# Side-chain swaps in a nanobody against a YPEB domain-containing protein

The starting design was a 125-residue nanobody, modelled as gripping its target mainly through the CDR3 loop. The target was a peptidase propeptide and YPEB domain-containing protein from Gammaproteobacteria. The structures and binding outcomes described here were all computed rather than measured.

Target sequence: MIRKALTIFTLLFLFQAPNALAHGGGHGPIDEGQARALAADVTHQFADSDPGLGFGTLAASWKEIDPEAVKMHVKGAGYYIVSLENKTEGKTLYILMSATGSVFDANFTGEFPKVK

Starting nanobody: QVQLVESGGGSVQAGGSLRLSCAASGSTSSIKTMGWFRQAPGKEREGVAALSTGDGSTYYADSVKGRFTVSLDNAKNTVYLQMNSLKPEDTALYYCAATGINIDSPRFRSLYKYWGQGTQVTVSA

This is the structural model for those sequences.
């Protein structure tokens, strides 16, 4: 329990504390490092409990994705798609977010109807 | 650190309306998204609506779009769910939820850290 809380707390600290005043809709774009960090944090939480997206709770190996396997897959007009390659599971997860850091969707194909 | 208390549930005939309220207290400045979820007997908890506390943008599940409206009263730290044209299929336990992550979707229940205890909505034919 404490180790889980410290892990989540540390990620939230790094994400929330330095960026608490800069978050929110209507702000300028987040940078690539911030986008990748958000995607990793979201993926970790998907491995803690079912996100309700139809694929269930992710396997625990998704909490240990190599930071170098977290990549900016698409940098589009007003949005990012970040990919996370999990070699243990043989799958790649794709996180669709706004360029300002709002999470919109996730899947294992990288294809999102709204941004096609 | 954040506590959420729902109210406004009850019984109504099909076609009727209800307004749910969710009062937030505690460390509310850290909240970026408020959401409404519901769980019918024998079903998984599903997202209904979400609202960004920053710019007030709102997002809805297809099943409630055009019938439900989510809104925020910043002065009272209270989010509302106005439910119009209610159907028996809307019968469920409704939960308010909150997160420090910006979410542009009524989904992603695992990203919500704070949950209320729920308020029952029952819609009879």
């Amino acid at each position: 329990m404490i180790r889980k809380a410290l892990t989540i707390f540390t990620l939230l600290f790094l994400f929330q504390a330095p960026n608490a005043l800069a978050h929110g809709g209507g702000h300028g774009p987040i940078d690539e490092g911030q986008a990748r960090a958000l995607a990793a944090d979201v993926t970790h939480q998907f491995a803690d409990s079912d996100p309700g997206l139809g694929f269930g709770t992710l396997a625990a190996s998704w909490k240990e994705i190599d930071p170098e396997a977290v990549k900016m897959h698409v940098k589009g007009a007003g949005y990012y798609i970040v990919s996370l390659e999990n070699k243990t599971e043989g799958k790649t997860l794709y996180i669709l977010m706004s360029a300002t850091g709002s999470v919109f969707d996730a899947n294992f194909t990288g294809e999102f109807p709204k941004v096609k | 650190q954040v506590q959420l208390v729902e109210s406004g549930g009850g019984s109504v005939q099909a076609g009727g309306s209800l307004r749910l309220s969710c009062a937030a207290s505690g460390s509310t400045s850290s909240i970026k998204t408020m959401g409404w979820f519901r769980q019918a007997p024998g079903k998984e908890r599903e997202g209904v609506a979400a609202l960004s506390t920053g710019d007030g943008s709102t997002y809805y599940a297809d099943s409630v779009k055009g019938r439900f409206t989510v809104s925020l009263d910043n002065a009272k730290n209270t989010v509302y769910l106005q439910m119009n044209s209610l159907k028996p299929e809307d019968t469920a336990l409704y939960y308010c939820a909150a997160t420090g992550i910006n979410i542009d979707s009524p989904r992603f229940r695992s990203l919500y850290k704070y949950w209320g205890q729920g308020t029952q909505v029952t819609v009879s034919a």

Residues are numbered sequentially along each chain, without an antibody numbering scheme. Binder residues 102 to 105 ran beside the target strand carrying S102, V103 and F104. Binder residues 107 to 111 met that strand, the loop from S49 to L53, and the helix bearing V42, Q45 and F46. Each trial made one swap in the template, meaning the best design so far.

## Trial 1: N102S

Binder N102 rested against target S102 and shared a backbone hydrogen bond with target V103. The N102S variant's affinity was estimated to be higher than the template's, and the swap was kept. Serine preserved these contacts while the pose shifted, so the contacts alone did not explain the gain. A smaller polar group may have fitted beside the strand more easily.

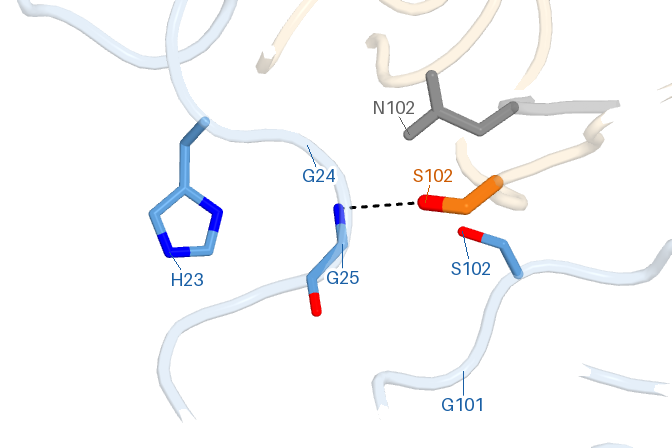
N102S near target G24, G101 and S102, with the old side chain gray, the new one orange and target residues blue. Here and below, any dashes link polar atoms that lie close in one sampled model; the discussion ignores those that don't recur across predictions.

## Trial 2: L111V

Binder L111 lay against V42, Q45 and F46 on the target helix. With L111V, recognition of the target was predicted to deteriorate sharply. No reliable binding arrangement emerged. Valine is shorter and branches next to the backbone, so it probably could not reproduce leucine's fit.

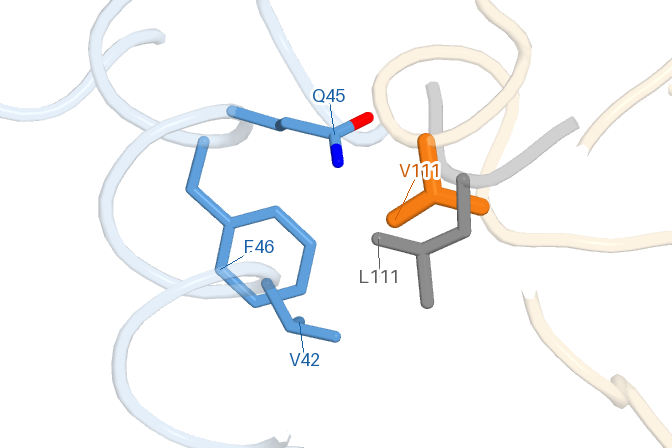
L111V beside target V42, Q45 and F46.

## Trial 3: S102A

The binder's new S102, touching target S102 and bonded through its backbone to V103, was changed to alanine. The modelled interaction was greatly weakened, and the binder's placement became uncertain. Alanine lacks only serine's hydroxyl, which suggested that this position needed a polar group, as asparagine had also supplied.

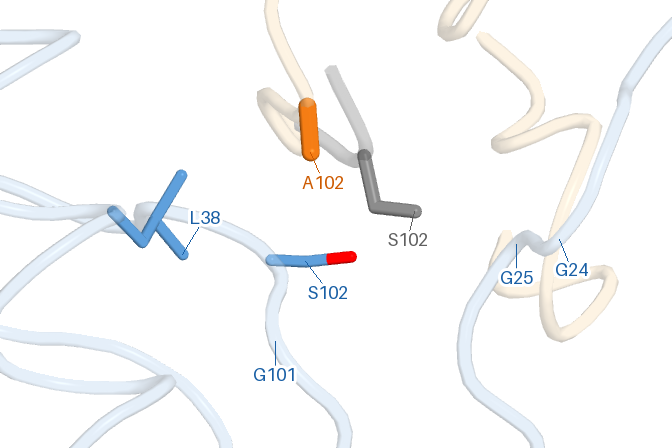
S102A near target G24, G25, G101 and S102.

## Trial 4: D104F

Binder D104 contacted target S102 and F104 and made a backbone hydrogen bond with V103. What D104F produced was much weaker predicted binding, without a dependable pose. Despite the aromatic neighbour on the target, a bulky nonpolar ring apparently could not replace the carboxylate.

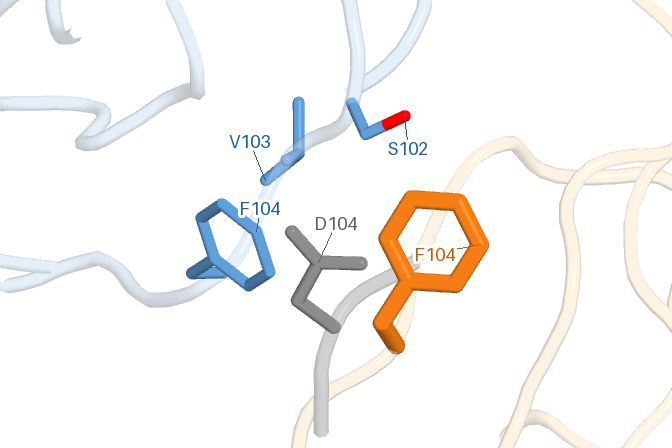
D104F beside target S102, V103 and F104.

## Trial 5: S110T

Binder S110 nestled against S49 and P51 in the target loop. According to the prediction, S110T made the binder far worse at holding the target, and no convincing complex formed. Threonine keeps the hydroxyl, so its added methyl group may have crowded the loop or strained the binder's backbone.

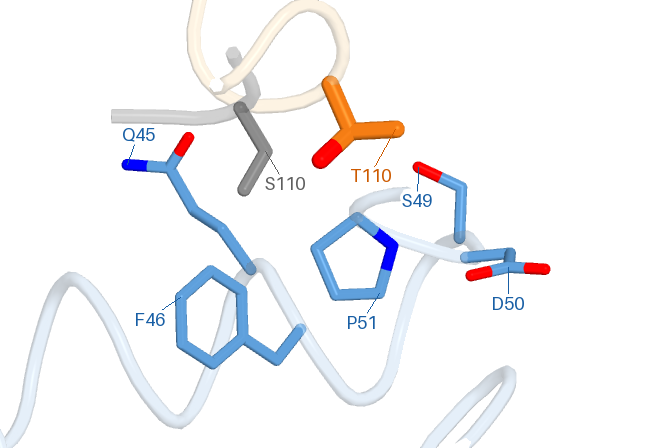
S110T next to target S49, D50 and P51.

## Trial 6: T53K

Binder T53, in CDR2, only grazed target A22, H23 and G24. The expected effect of T53K on affinity was strongly detrimental, with no trustworthy pose. Such light contacts did not explain so large a loss, although a long, charged side chain may have been hard to accommodate.

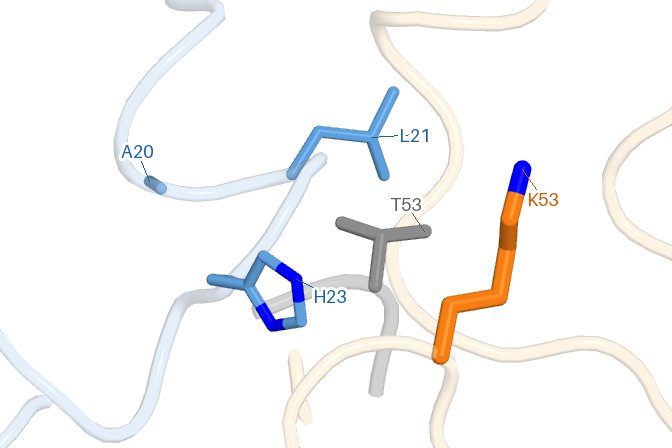
T53K near target A20, L21 and H23.

## Trial 7: D104E

Binder D104, still lying against target S102 and F104, was lengthened to glutamate. The variant's affinity was estimated to exceed the template's, so D104E joined N102S. The pose shifted, and E104 kept the earlier contacts while hydrogen bonding to target S102. Aspartate had made such a bond in the starting design but had lost it after N102S. The extra methylene probably brought the carboxylate back within reach, offering a bond that phenylalanine's ring could not.

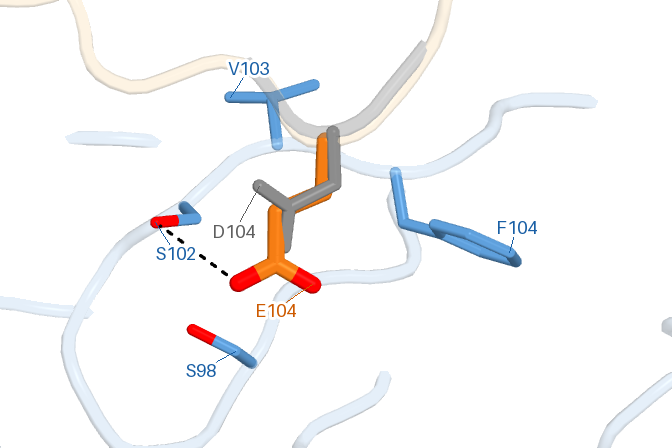
D104E beside target S102, V103 and F104.

## Trial 8: F108L

Binder F108 sat among target F46, L53, V103, F104 and D105, with a backbone hydrogen bond to P51. With F108L, recognition was predicted to improve, and this became the new template. Leucine kept the hydrophobic neighbours but gave up D105 and the P51 bond. The pose shifted again, and binder L111 now reached target V103. A smaller hydrophobe may have let the loop settle more snugly into this nonpolar patch.

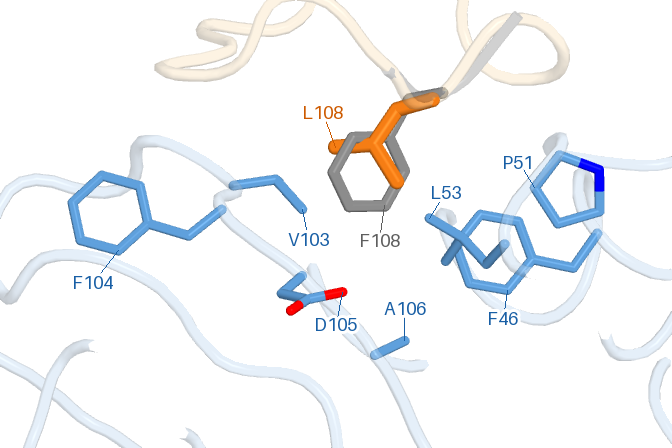
F108L among target F46, L53, V103 and F104.

## Trial 9: R109F

Binder R109 formed a salt bridge with target D50 and hydrogen bonded to its backbone. It also touched P51, with which it shared a backbone hydrogen bond. In the R109F variant, the computed interaction was severely weakened, and no credible pose remained. A ring might lie well against proline, but it cannot pair with aspartate, and that missing charge was the likely cause.

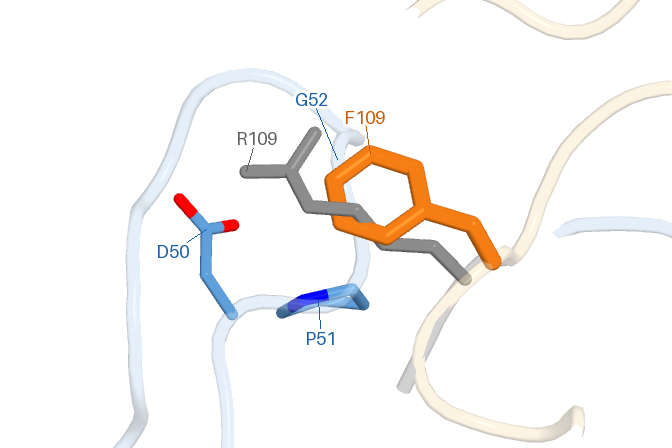
R109F near target D50, P51 and G52.

## Trial 10: S110E

Binder S110, still against target S49 and P51, was swapped for glutamate. The result was far weaker predicted binding and an unresolved placement. Like threonine, glutamate may have been too large, and it would also have brought negative charge near target D50.

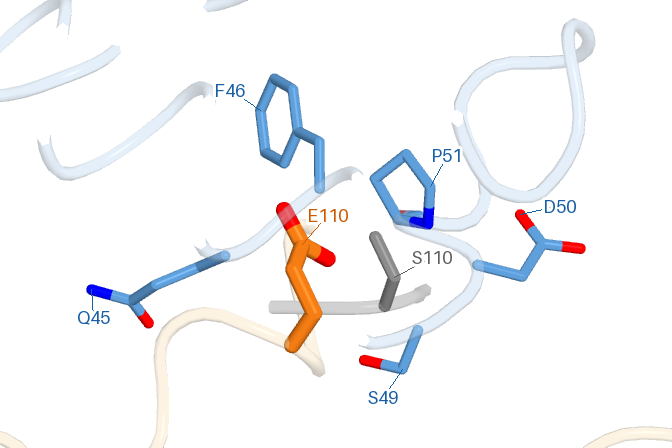
S110E next to target S49, D50 and P51.

## Trial 11: S110T

S110T was tried again, now on a template carrying E104 and L108, in which the serine still touched target S49 and P51. The prediction again made the binder much worse at holding the target, with no reliable pose. The intervening swaps had apparently made no room for the methyl group.

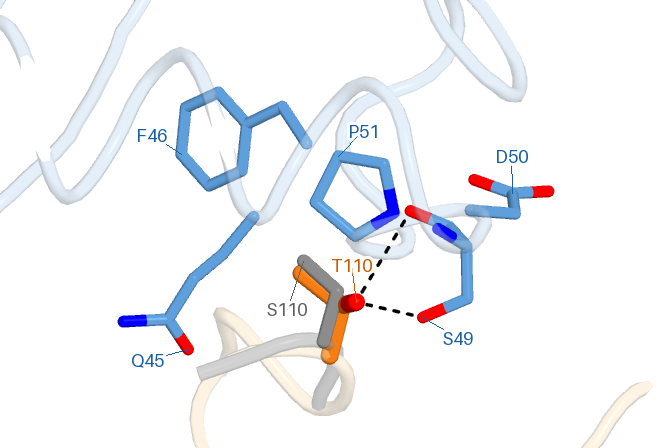
S110T on the updated template, near target S49, D50 and P51.

## Trial 12: S110Y

Tyrosine was then placed at the same binder position, facing target S49 and P51. Its expected effect on affinity was heavily detrimental, and the complex could not be modelled with confidence. Threonine and tyrosine both carry hydroxyls, so serine's small size seemed to be what mattered.

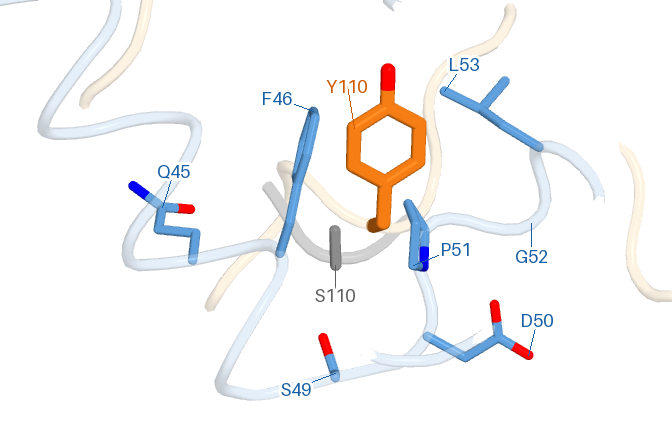
S110Y near the target loop from S49 to L53.

## Trial 13: L111F

Binder L111, now contacting target V42, Q45, F46 and V103, was changed to phenylalanine. Affinity was estimated to fall far below the template's, and the pose was uncertain. With both a smaller and a larger hydrophobe disfavored, the site appeared to select for shape.

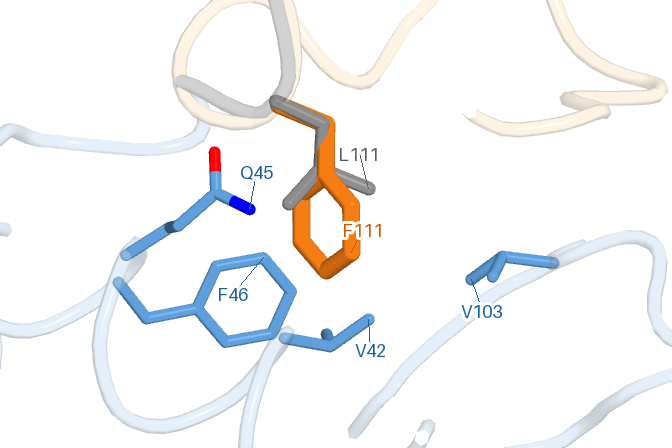
L111F, overlaid on the template's pose, beside target V42, Q45, F46 and V103.

## Trial 14: R107K

Binder R107 leaned on target L53 and formed a salt bridge with D105. With R107K, recognition was predicted to improve, and the swap was carried forward. Lysine kept the L53 contact but lost the salt bridge. Meanwhile, binder L108 regained the backbone hydrogen bond to target P51 and left F104. The slimmer side chain may have allowed a better backbone fit that outweighed the ion pair.

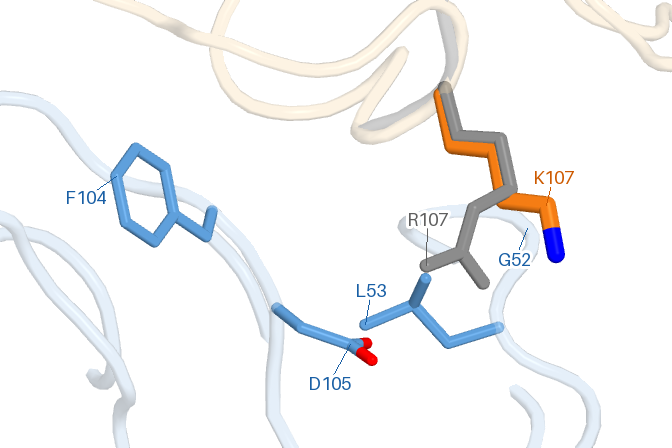
R107K near target L53, F104 and D105.

## Trial 15: L111Y

Binder L111, still lodged against target V42, Q45, F46 and V103, was replaced by tyrosine. The modelled interaction was greatly weakened, leaving no dependable pose. As with phenylalanine, a rigid ring probably fitted poorly where leucine had sat.

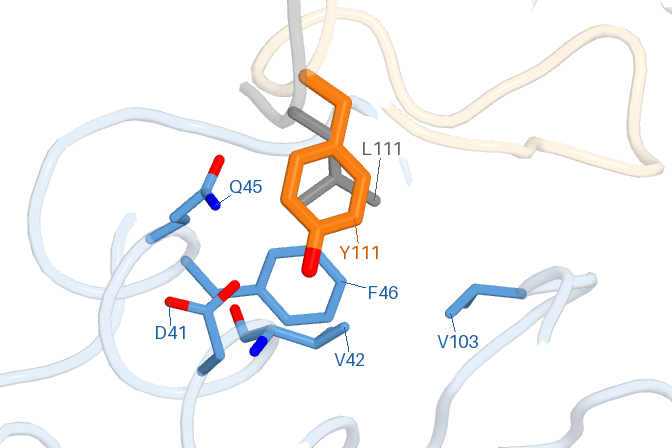
L111Y beside target V42, Q45, F46 and V103.

## Trial 16: R109H

Binder R109 held target D50 and P51 through its salt bridge, hydrogen bonds and close contact. What R109H produced was much weaker predicted binding. Histidine still touched P51 and bonded to the D50 backbone, but the salt bridge and the backbone bond to P51 were gone. Being shorter and mostly uncharged, it pointed, like phenylalanine, to a need for arginine's reach and charge.

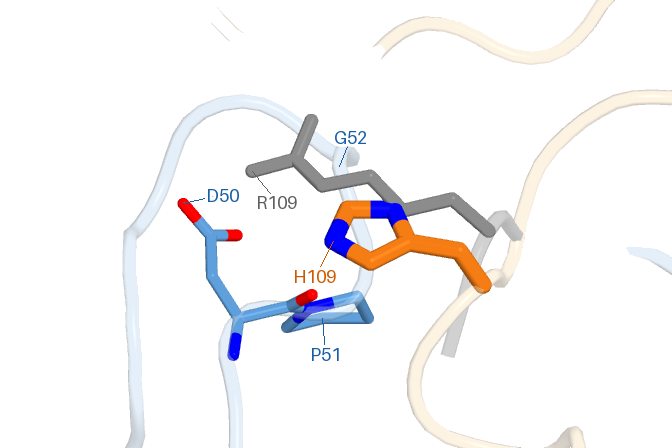
R109H near target D50, P51 and G52.

## The resulting design

The best design combined N102S, D104E, F108L and R107K. It was predicted to bind far better than the start, with a confidently modelled interface. Binder S102 now also hydrogen bonded to the backbone of target G24, a possible role for the hydroxyl that alanine lacked.

Final nanobody: QVQLVESGGGSVQAGGSLRLSCAASGSTSSIKTMGWFRQAPGKEREGVAALSTGDGSTYYADSVKGRFTVSLDNAKNTVYLQMNSLKPEDTALYYCAATGISIESPKLRSLYKYWGQGTQVTVSA

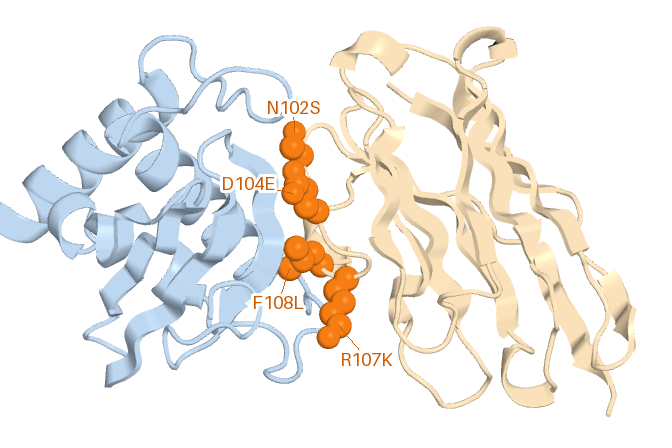
The final complex, with the target pale blue, the binder pale orange and the swapped side chains as orange spheres.

## What the target wants from a binder

Along the target strand, the predictions favored polar side chains: serine at binder 102 and glutamate at 104, both with backbone bonds to target V103. The nonpolar surface around target V42, F46, L53 and V103 was best served by leucines at binder 108 and 111. At the target loop, the predictions favored arginine at binder 109 to pair with D50 and a compact serine at 110. Lysine was preferred at 107, even without a salt bridge to target D105.

The predictions argued against removing the polar group at binder 102, enlarging 110, or placing valine at 111 or lysine at 53. Aromatic rings fared worse than the preferred residue wherever they were tried, at 104 and from 108 to 111.